The target is an HTH-type transcriptional regulator, with the sequence MKLEDAKLKYIHTWGSLATSWGINKTMAQVHALLLVSTKPLSADEIMEILKISRGNVNMNVRALIDWGIVNKEFVVGERKEFFVADKDIWELFKQVTKERKKREIEPVLKVLEELQEDVKENSEETEAFKKVMNDLSSVTKTVNGILENAIKADEHWLLSNFTKMIKK

The starting nanobody, numbered sequentially along its chain, is QVKLEESGGGLVQAGRSLRLSCAASEHTSSFSQMGWFRQAPGKERESVAVIRISTGYTSYADSVKGRFTISRDNAKKTLYLQMNSLKPEDTAVYYCAAQRWKQQDQWSWGQGTQVTVSS

Predicted complex (target, then binder):
Amino acid sequence: MKLEDAKLKYIHTWGSLATSWGINKTMAQVHALLLVSTKPLSADEIMEILKISRGNVNMNVRALIDWGIVNKEFVVGERKEFFVADKDIWELFKQVTKERKKREIEPVLKVLEELQEDVKENSEETEAFKKVMNDLSSVTKTVNGILENAIKADEHWLLSNFTKMIKK
Amino acid sequence: QVKLEESGGGLVQAGRSLRLSCAASEHTSSFSQMGWFRQAPGKERESVAVIRISTGYTSYADSVKGRFTISRDNAKKTLYLQMNSLKPEDTAVYYCAAQRWKQQDQWSWGQGTQVTVSS
Repeated sequence: MKLEDAKLKYIHTWGSLATSWGINKTMAQVHALLLVSTKPLSADEIMEILKISRGNVNMNVRALIDWGIVNKEFVVGERKEFFVADKDIWELFKQVTKERKKREIEPVLKVLEELQEDVKENSEETEAFKKVMNDLSSVTKTVNGILENAIKADEHWLLSNFTKMIKK
Repeated sequence: QVKLEESGGGLVQAGRSLRLSCAASEHTSSFSQMGWFRQAPGKERESVAVIRISTGYTSYADSVKGRFTISRDNAKKTLYLQMNSLKPEDTAVYYCAAQRWKQQDQWSWGQGTQVTVSS
């Protein structure tokens, strides 16, 4: 298989899988293209390679920049904007985790805690409801804390702590 | 704060070569891009050459293409500019600059080194 065919296969495969994980297909494809490119790409080049509209490119590039996994790149002598993906895969994983935690986990935790506080009726049914909310909140809070530690940890911290845990 | 210190400037005859060095206070792999900019007397600062650290992709001003080469040595924490076939028009203060991934649009600058090319 030639390198360019492998790049296209990665880009299309990643886009298809992304929808199964609840990730925007086009956003995933734009990121995949930038990740495997060795030079910065303009919006026009992204449009041409992925066969998508300028508006679609602009929307998804903006989203990727907001996630912190794509940046604008300075190119000498060029007025138009160019884009690159962060090649640090560990940092990529942390930024994606941070964004998904913020958008998907934290709002749920907030609602569970509010529902537990807001129901003031005193009954057996209310106590059963509050127990479910409390149990869900406890698990969600634990998961949220684990993800927060992973986001804050660097590779060296994780390896060091795993080594200490294994010896015990 | 990164510290950048240029060296290797001086007076040189047209047609000759100089190599500029920029010593950084940390490894070049800490940066997303590094580059050389210059400012001639009475003119605005202009970009000369920039390198993307992760891939080695380079861009150059049209006026220096084929004559100047940007490179880096991560172990020595040094950015280089090899300047060949120098012209009087290359006379300027040359500045080293570096940019981090998380500080987009914010360059850190050196103090500059004077390059003077006599005819």

All structures and binding outcomes below are computational predictions, and none has been measured.

The first trial, R52S/S54R/Y57G/S59E in the nanobody's CDR2, is predicted to be strongly deleterious. Arg52 forms a salt bridge with target Glu73 and a hydrogen bond to the Ala85 backbone, whereas serine manages only a hydrogen bond to Glu73. Glycine gives up the packing of Tyr57 on target Lys39 and Pro40, and glutamate loses the hydrogen bond from Ser59 to the target's Val76 backbone. The new Arg54 pairs with target Asp86, apparently too little compensation, and the starting design remains the baseline.

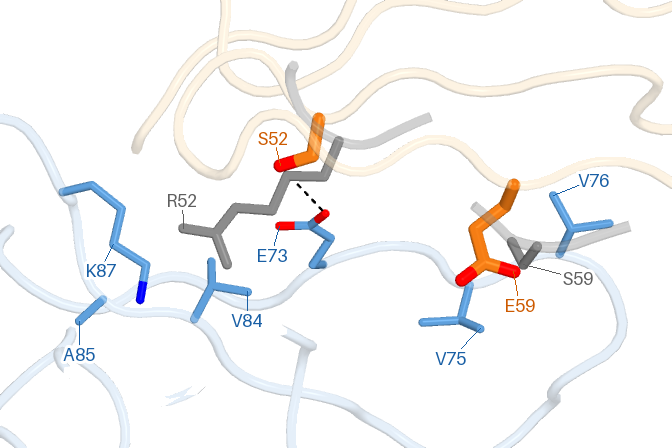
R52S and S59E near target Glu73, Val75, Val76 and Ala85, with old side chains gray, new ones orange and target residues blue. Here and below, any dashes link polar atoms that lie close in one sampled model; the discussion ignores those that don't recur across predictions.

R52Y/S54G/Y57I/W101Y also underperforms in silico by a wide margin. No reliable bound arrangement emerges, so only the original contacts can be described. Besides altering CDR2, this trial replaces Trp101 in CDR3, which lies across target Ile69 to Asn71 and Val84 to Asp86 and hydrogen bonds to the Gly68 backbone. Tyrosine may cover that surface poorly, but its effect cannot be separated from the others.

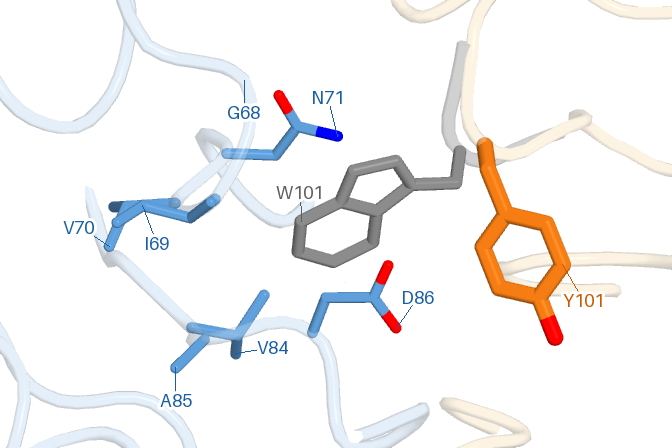
W101Y overlaid on the baseline pose, beside target Gly68 to Asn71 and Val84 to Asp86.

Q33R/R52H/S54T/W101F is expected to be a much weaker binder, again without a credible docking. In the baseline, CDR1 residue Gln33 rests against target Glu73 and Phe74 and hydrogen bonds to the latter's backbone. Arginine may not reproduce that fit, while phenylalanine at 101 lacks tryptophan's ring NH, and the CDR2 swaps remove the salt bridge of Arg52. Any of these could contribute.

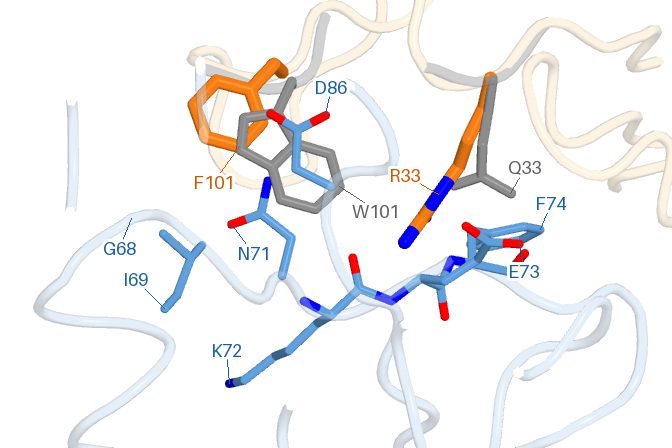
W101F and Q33R overlaid on the baseline pose, with target Gly68, Asn71, Glu73 and Phe74.

R52I/S54R/K102G/D105G is predicted to stabilize the complex and becomes the baseline. In CDR2, Ile52 trades the salt bridge to target Glu73 for packing on Pro40 and Glu73, and removes a positive charge from beside target Lys87. Arg54 forms a salt bridge with target Asp86, where serine had touched Lys87. In CDR3, Gly102 gives up lysine's pairing with target Glu91 and makes a backbone hydrogen bond to Asn71, while position 105 has no persistent contact before or after. Binder Thr55 also loses its hold on target Thr38, as does framework Phe37 on target Phe74. The gain belongs to the set as a whole, and S54R's presence in the first trial shows that it is no guarantee by itself.

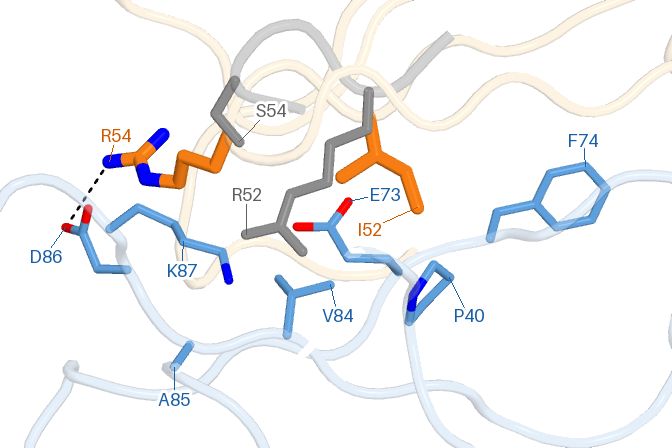
R52I and S54R with target Pro40, Glu73, Asp86 and Lys87.

The CDR1 swap S32L is predicted to destabilize the complex severely. Serine only grazes target Asn71 and Glu73, and leucine packs against both. However, the neighboring Gln33 loses its packing on target Glu73 and Phe74, and Arg54 its packing on Asp86. Despite new hydrogen bonds from binder Gln104, the added bulk seems to displace more useful contacts than it creates.

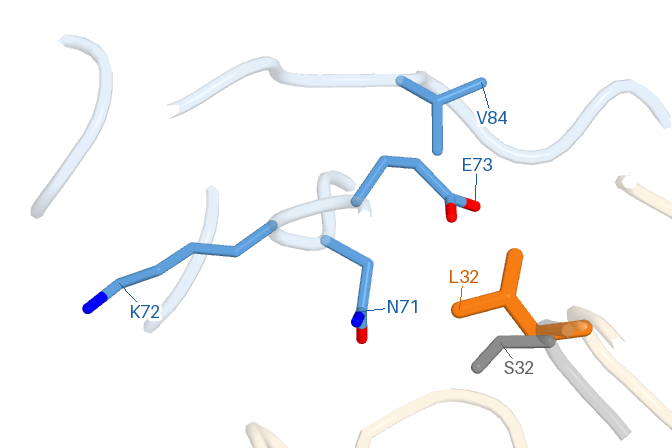
S32L beside target Asn71, Lys72 and Glu73.

For I52L/T55V/W101D/G102P, the predicted effect is strongly deleterious, and no dependable pose is found. The CDR2 swaps roughly preserve size, but the CDR3 swaps are drastic. Aspartate puts a short, charged group where tryptophan lay near target Ile69, Val84 and the acidic Asp86. Proline restricts the backbone that hydrogen bonded to target Asn71. These are plausible causes, though neither is isolated here.

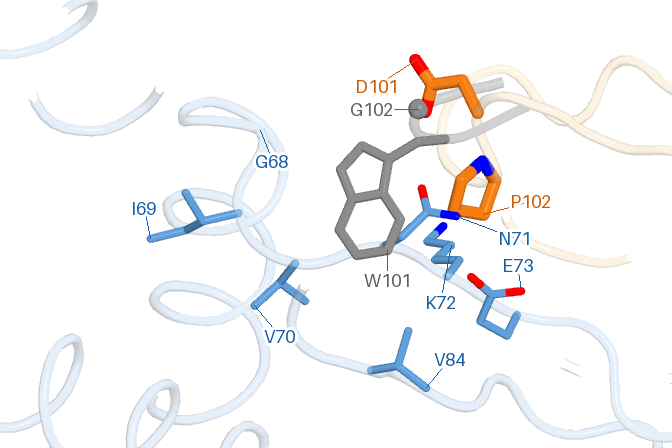
W101D and G102P overlaid on the baseline pose, with target Gly68 to Glu73 and Val84.

T55V alone outperforms the baseline in silico and is carried forward. In CDR2, Thr55 makes only glancing contact with the target, whereas valine packs on Thr38, Lys39 and Val84. The two side chains have nearly the same shape, with a methyl group replacing a hydroxyl. With threonine no longer hydrogen bonded to the target, the site probably prefers a nonpolar group. The preceding trial evidently masked a useful swap.

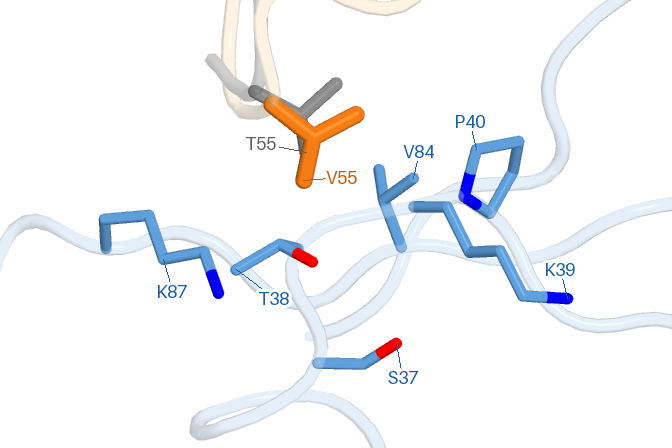
T55V among target Thr38, Lys39, Pro40 and Val84.

I52V/R54L/S59N/W101F is expected to be a far weaker binder and yields no convincing complex. It shortens the side chain facing target Pro40, removes the charge paired with Asp86, alters the serine bonded to the Val76 backbone and shrinks the CDR3 tryptophan. With so many contact points disturbed, the loss cannot be assigned to one.

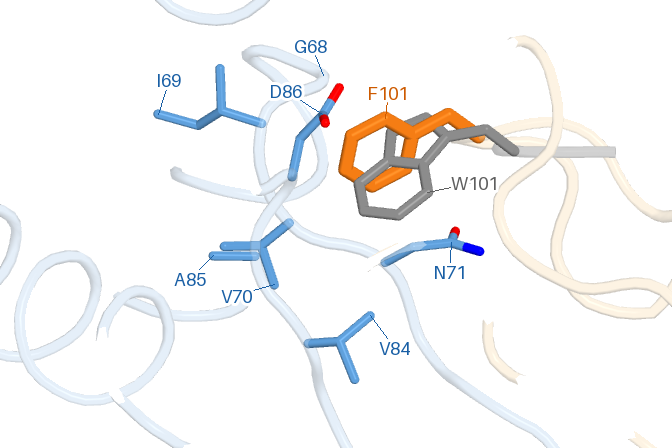
W101F with target Gly68 to Asn71 and Val84 to Asp86.

On its own, the CDR2 swap S59V is predicted to be highly deleterious. Ser59 packs on target Val75 and Val76 and hydrogen bonds to the Val76 backbone, while valine retains only the Val75 contact. Binder Gln33 and Val50, along with framework Ser47, also lose their packing on target Phe74. Although its neighbors on the target are hydrophobic, this position seems to need a small polar group that holds the target loop in place.

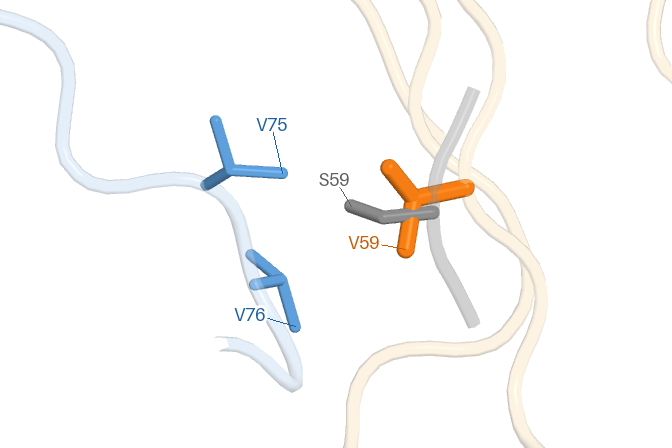
S59V beside target Val75 and Val76.

Q33A/V50T/V55L/Q104R underperforms heavily in silico. Alanine in CDR1 loses the packing and backbone hydrogen bond of Gln33 at target Phe74. In CDR2, Thr50 keeps valine's contacts with target Phe74 and Val76 but brings a hydroxyl to that nonpolar surface, and Leu55 adds contact with Pro40. Arg104 in CDR3 leaves target Lys72 for Ile65 and a salt bridge with Asp66. The weakened hold around Phe74 may outweigh these additions, though no swap is tested separately.

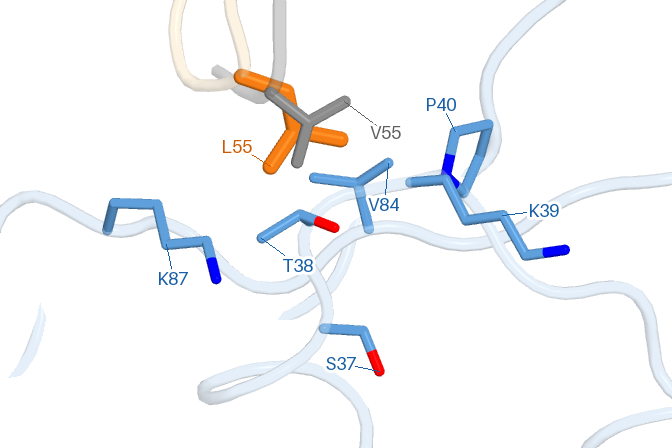
V55L among target Thr38, Lys39, Pro40 and Val84.

Y57F is predicted to be neutral, leaving the baseline unchanged. Either CDR2 ring packs on target Lys39, Pro40 and Val75, which suggests that the ring supplies the useful contact and the hydroxyl adds little.

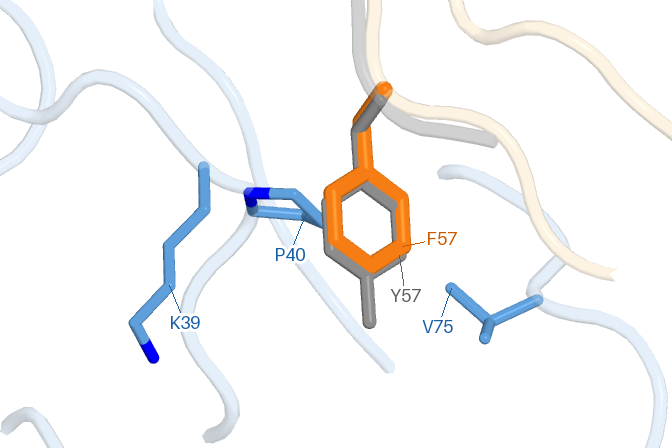
Y57F with target Lys39, Pro40 and Val75.

The CDR3 swap Q104I likewise performs about as well as the baseline in silico and is not retained. Glutamine both packs against and hydrogen bonds to target Lys72, whereas isoleucine only packs. That hydrogen bond appears dispensable, or is offset by nonpolar contact.

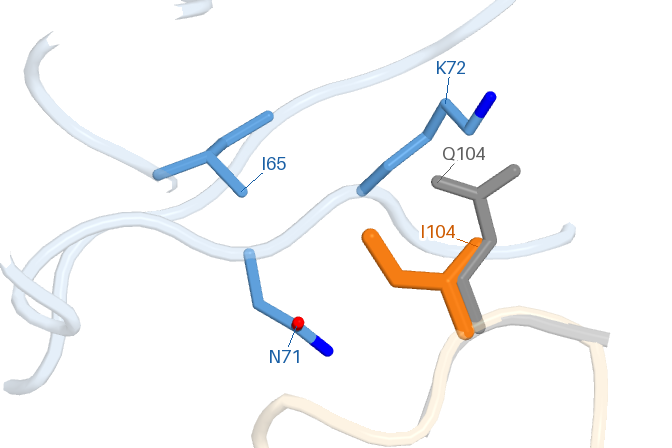
Q104I with target Ile65, Asn71 and Lys72.

G102R is predicted to leave the stability of the complex essentially unchanged, so glycine stays. Arginine preserves the CDR3 backbone hydrogen bond to target Asn71, adds one to the Gly68 backbone and packs on Gly68 and Gln95. Meanwhile, binder Trp101 loses its packing on target Ile69. The gains may be canceled by this loss or by the cost of ordering a long, flexible side chain.

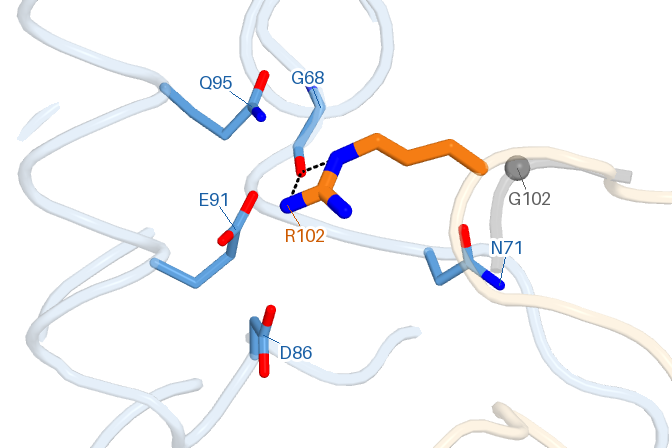
G102R with target Gly68, Asn71, Glu91 and Gln95.

S32A/Q33M/R54Q/W101S is expected to be a much weaker binder, and its placement on the target is unresolved. Methionine cannot supply the side-chain hydrogen bonding of Gln33, glutamine cannot form Arg54's salt bridge with target Asp86, and serine offers little of Trp101's surface. Ser32 had only marginal contact to lose. The individual costs remain unknown.

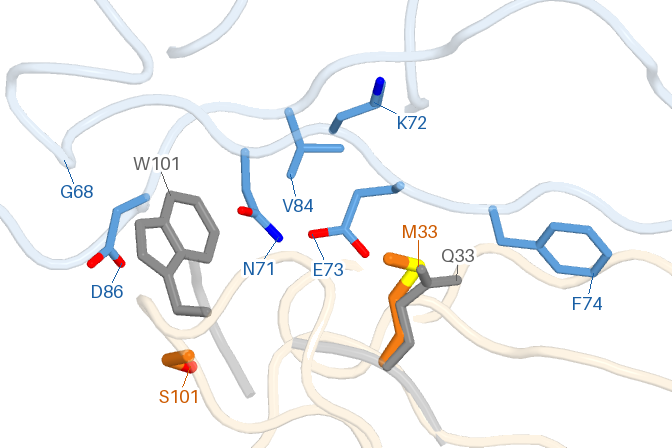
W101S and Q33M overlaid on the baseline pose, with target Gly68, Asn71, Glu73, Phe74 and Asp86.

W101T is predicted to destabilize the complex sharply. Threonine scarcely reaches target Asn71, abandoning the hydrogen bond to the Gly68 backbone and the broad packing across both target strands. This single swap isolates the importance of the CDR3 tryptophan. It also suggests a shared cause for the earlier losses in trials that replaced Trp101, without proving that another aromatic residue would fail alone.

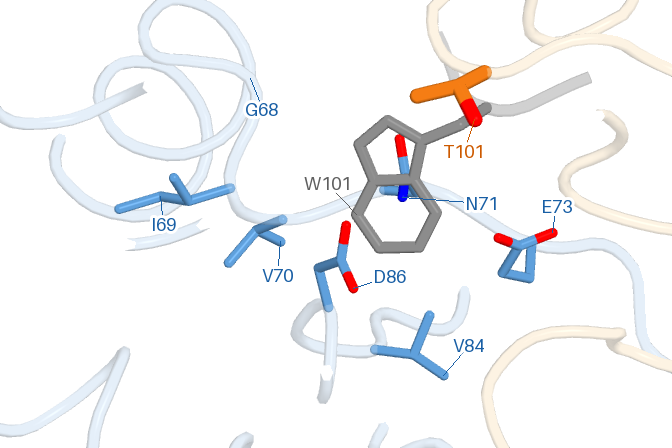
W101T with target Gly68 to Asn71, Val84 and Asp86.

A neutral effect is predicted for G102S, which is not adopted. Serine keeps the backbone hydrogen bond to target Asn71, just as glycine and arginine do. This CDR3 position appears to contribute mainly through its backbone.

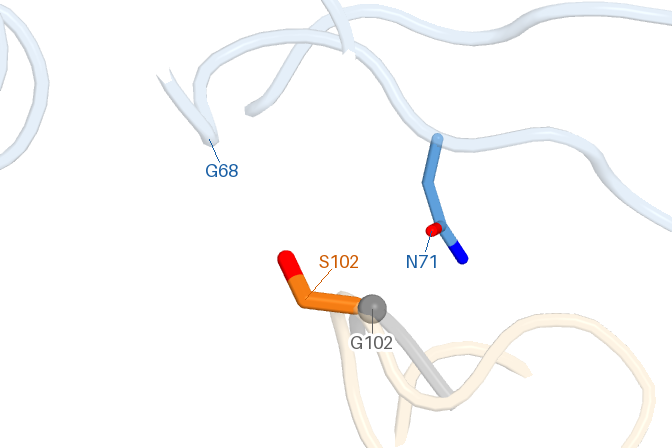
G102S beside target Gly68 and Asn71.

S32T underperforms the baseline in silico, though less severely than S32L. Like serine, threonine only brushes target Asn71 and Glu73, and no contact is lost, so the contacts do not explain the decline. Taken together, the threonine and leucine results suggest that this CDR1 site has little room for a larger side chain.

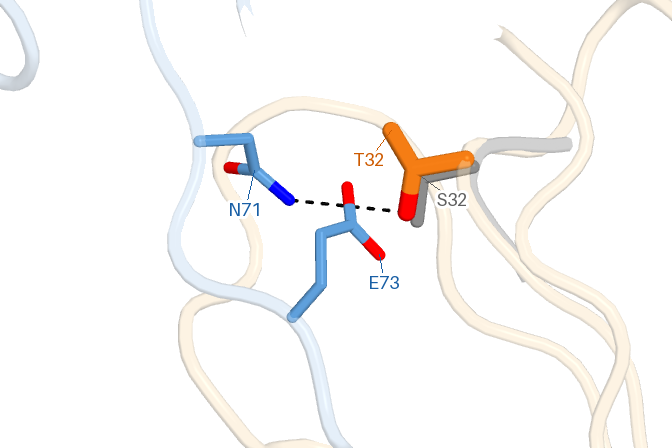
S32T beside target Asn71 and Glu73.

I52L is predicted to be neutral, and isoleucine is kept. Both CDR2 side chains pack on target Pro40 and Glu73. Around them, binder Ser32 gains a hydrogen bond to target Asn71 and Arg54 gains packing on Val84, while Gln33 loses packing on Phe74. The site seems to accept either branching pattern.

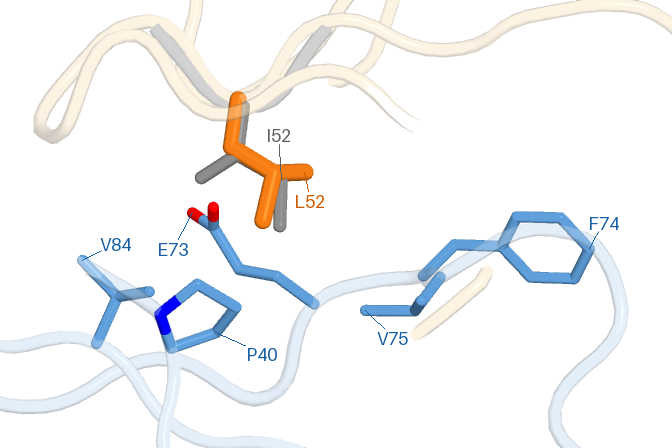
I52L with target Pro40, Glu73, Phe74 and Val84.

The best design overall carries R52I/S54R/T55V/K102G/D105G. It outperforms the starting nanobody in silico, with a moderately confident predicted interface, and its sequence is QVKLEESGGGLVQAGRSLRLSCAASEHTSSFSQMGWFRQAPGKERESVAVIIIRVGYTSYADSVKGRFTISRDNAKKTLYLQMNSLKPEDTAVYYCAAQRWGQQGQWSWGQGTQVTVSS

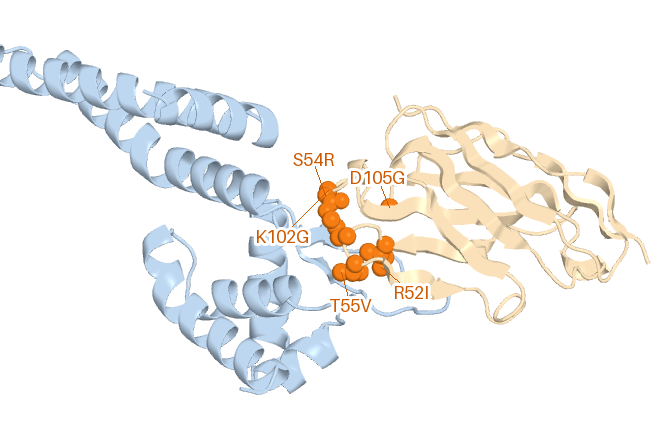
The final complex, with the target pale blue, the binder pale orange and side chains that differ from the start shown as orange spheres.

Against this target, the predictions favor a tryptophan at binder position 101, spanning the strands around target Val70 and Val84 and hydrogen bonding to the Gly68 backbone. They also favor a secure hold on the target loop from Glu73 to Val76. There, binder Gln33 and Ser59 make hydrogen bonds to the backbone, while Ser47, Val50 and Trp107 pack around target Phe74.

The target surface formed by Thr38 to Pro40 and Val84 is predicted to suit nonpolar side chains from CDR2: isoleucine or leucine at 52, valine at 55, and tyrosine or phenylalanine at 57. Arg54 complements target Asp86, although its benefit is never isolated. Binder positions 102 and 104 are more permissive, with glycine, serine and arginine at 102 all keeping the backbone bond to target Asn71. The predictions disfavor shrinking Trp101, enlarging Ser32 or replacing Ser59 with valine, and they suggest that new contacts are a poor trade when they loosen the packing around target Phe74.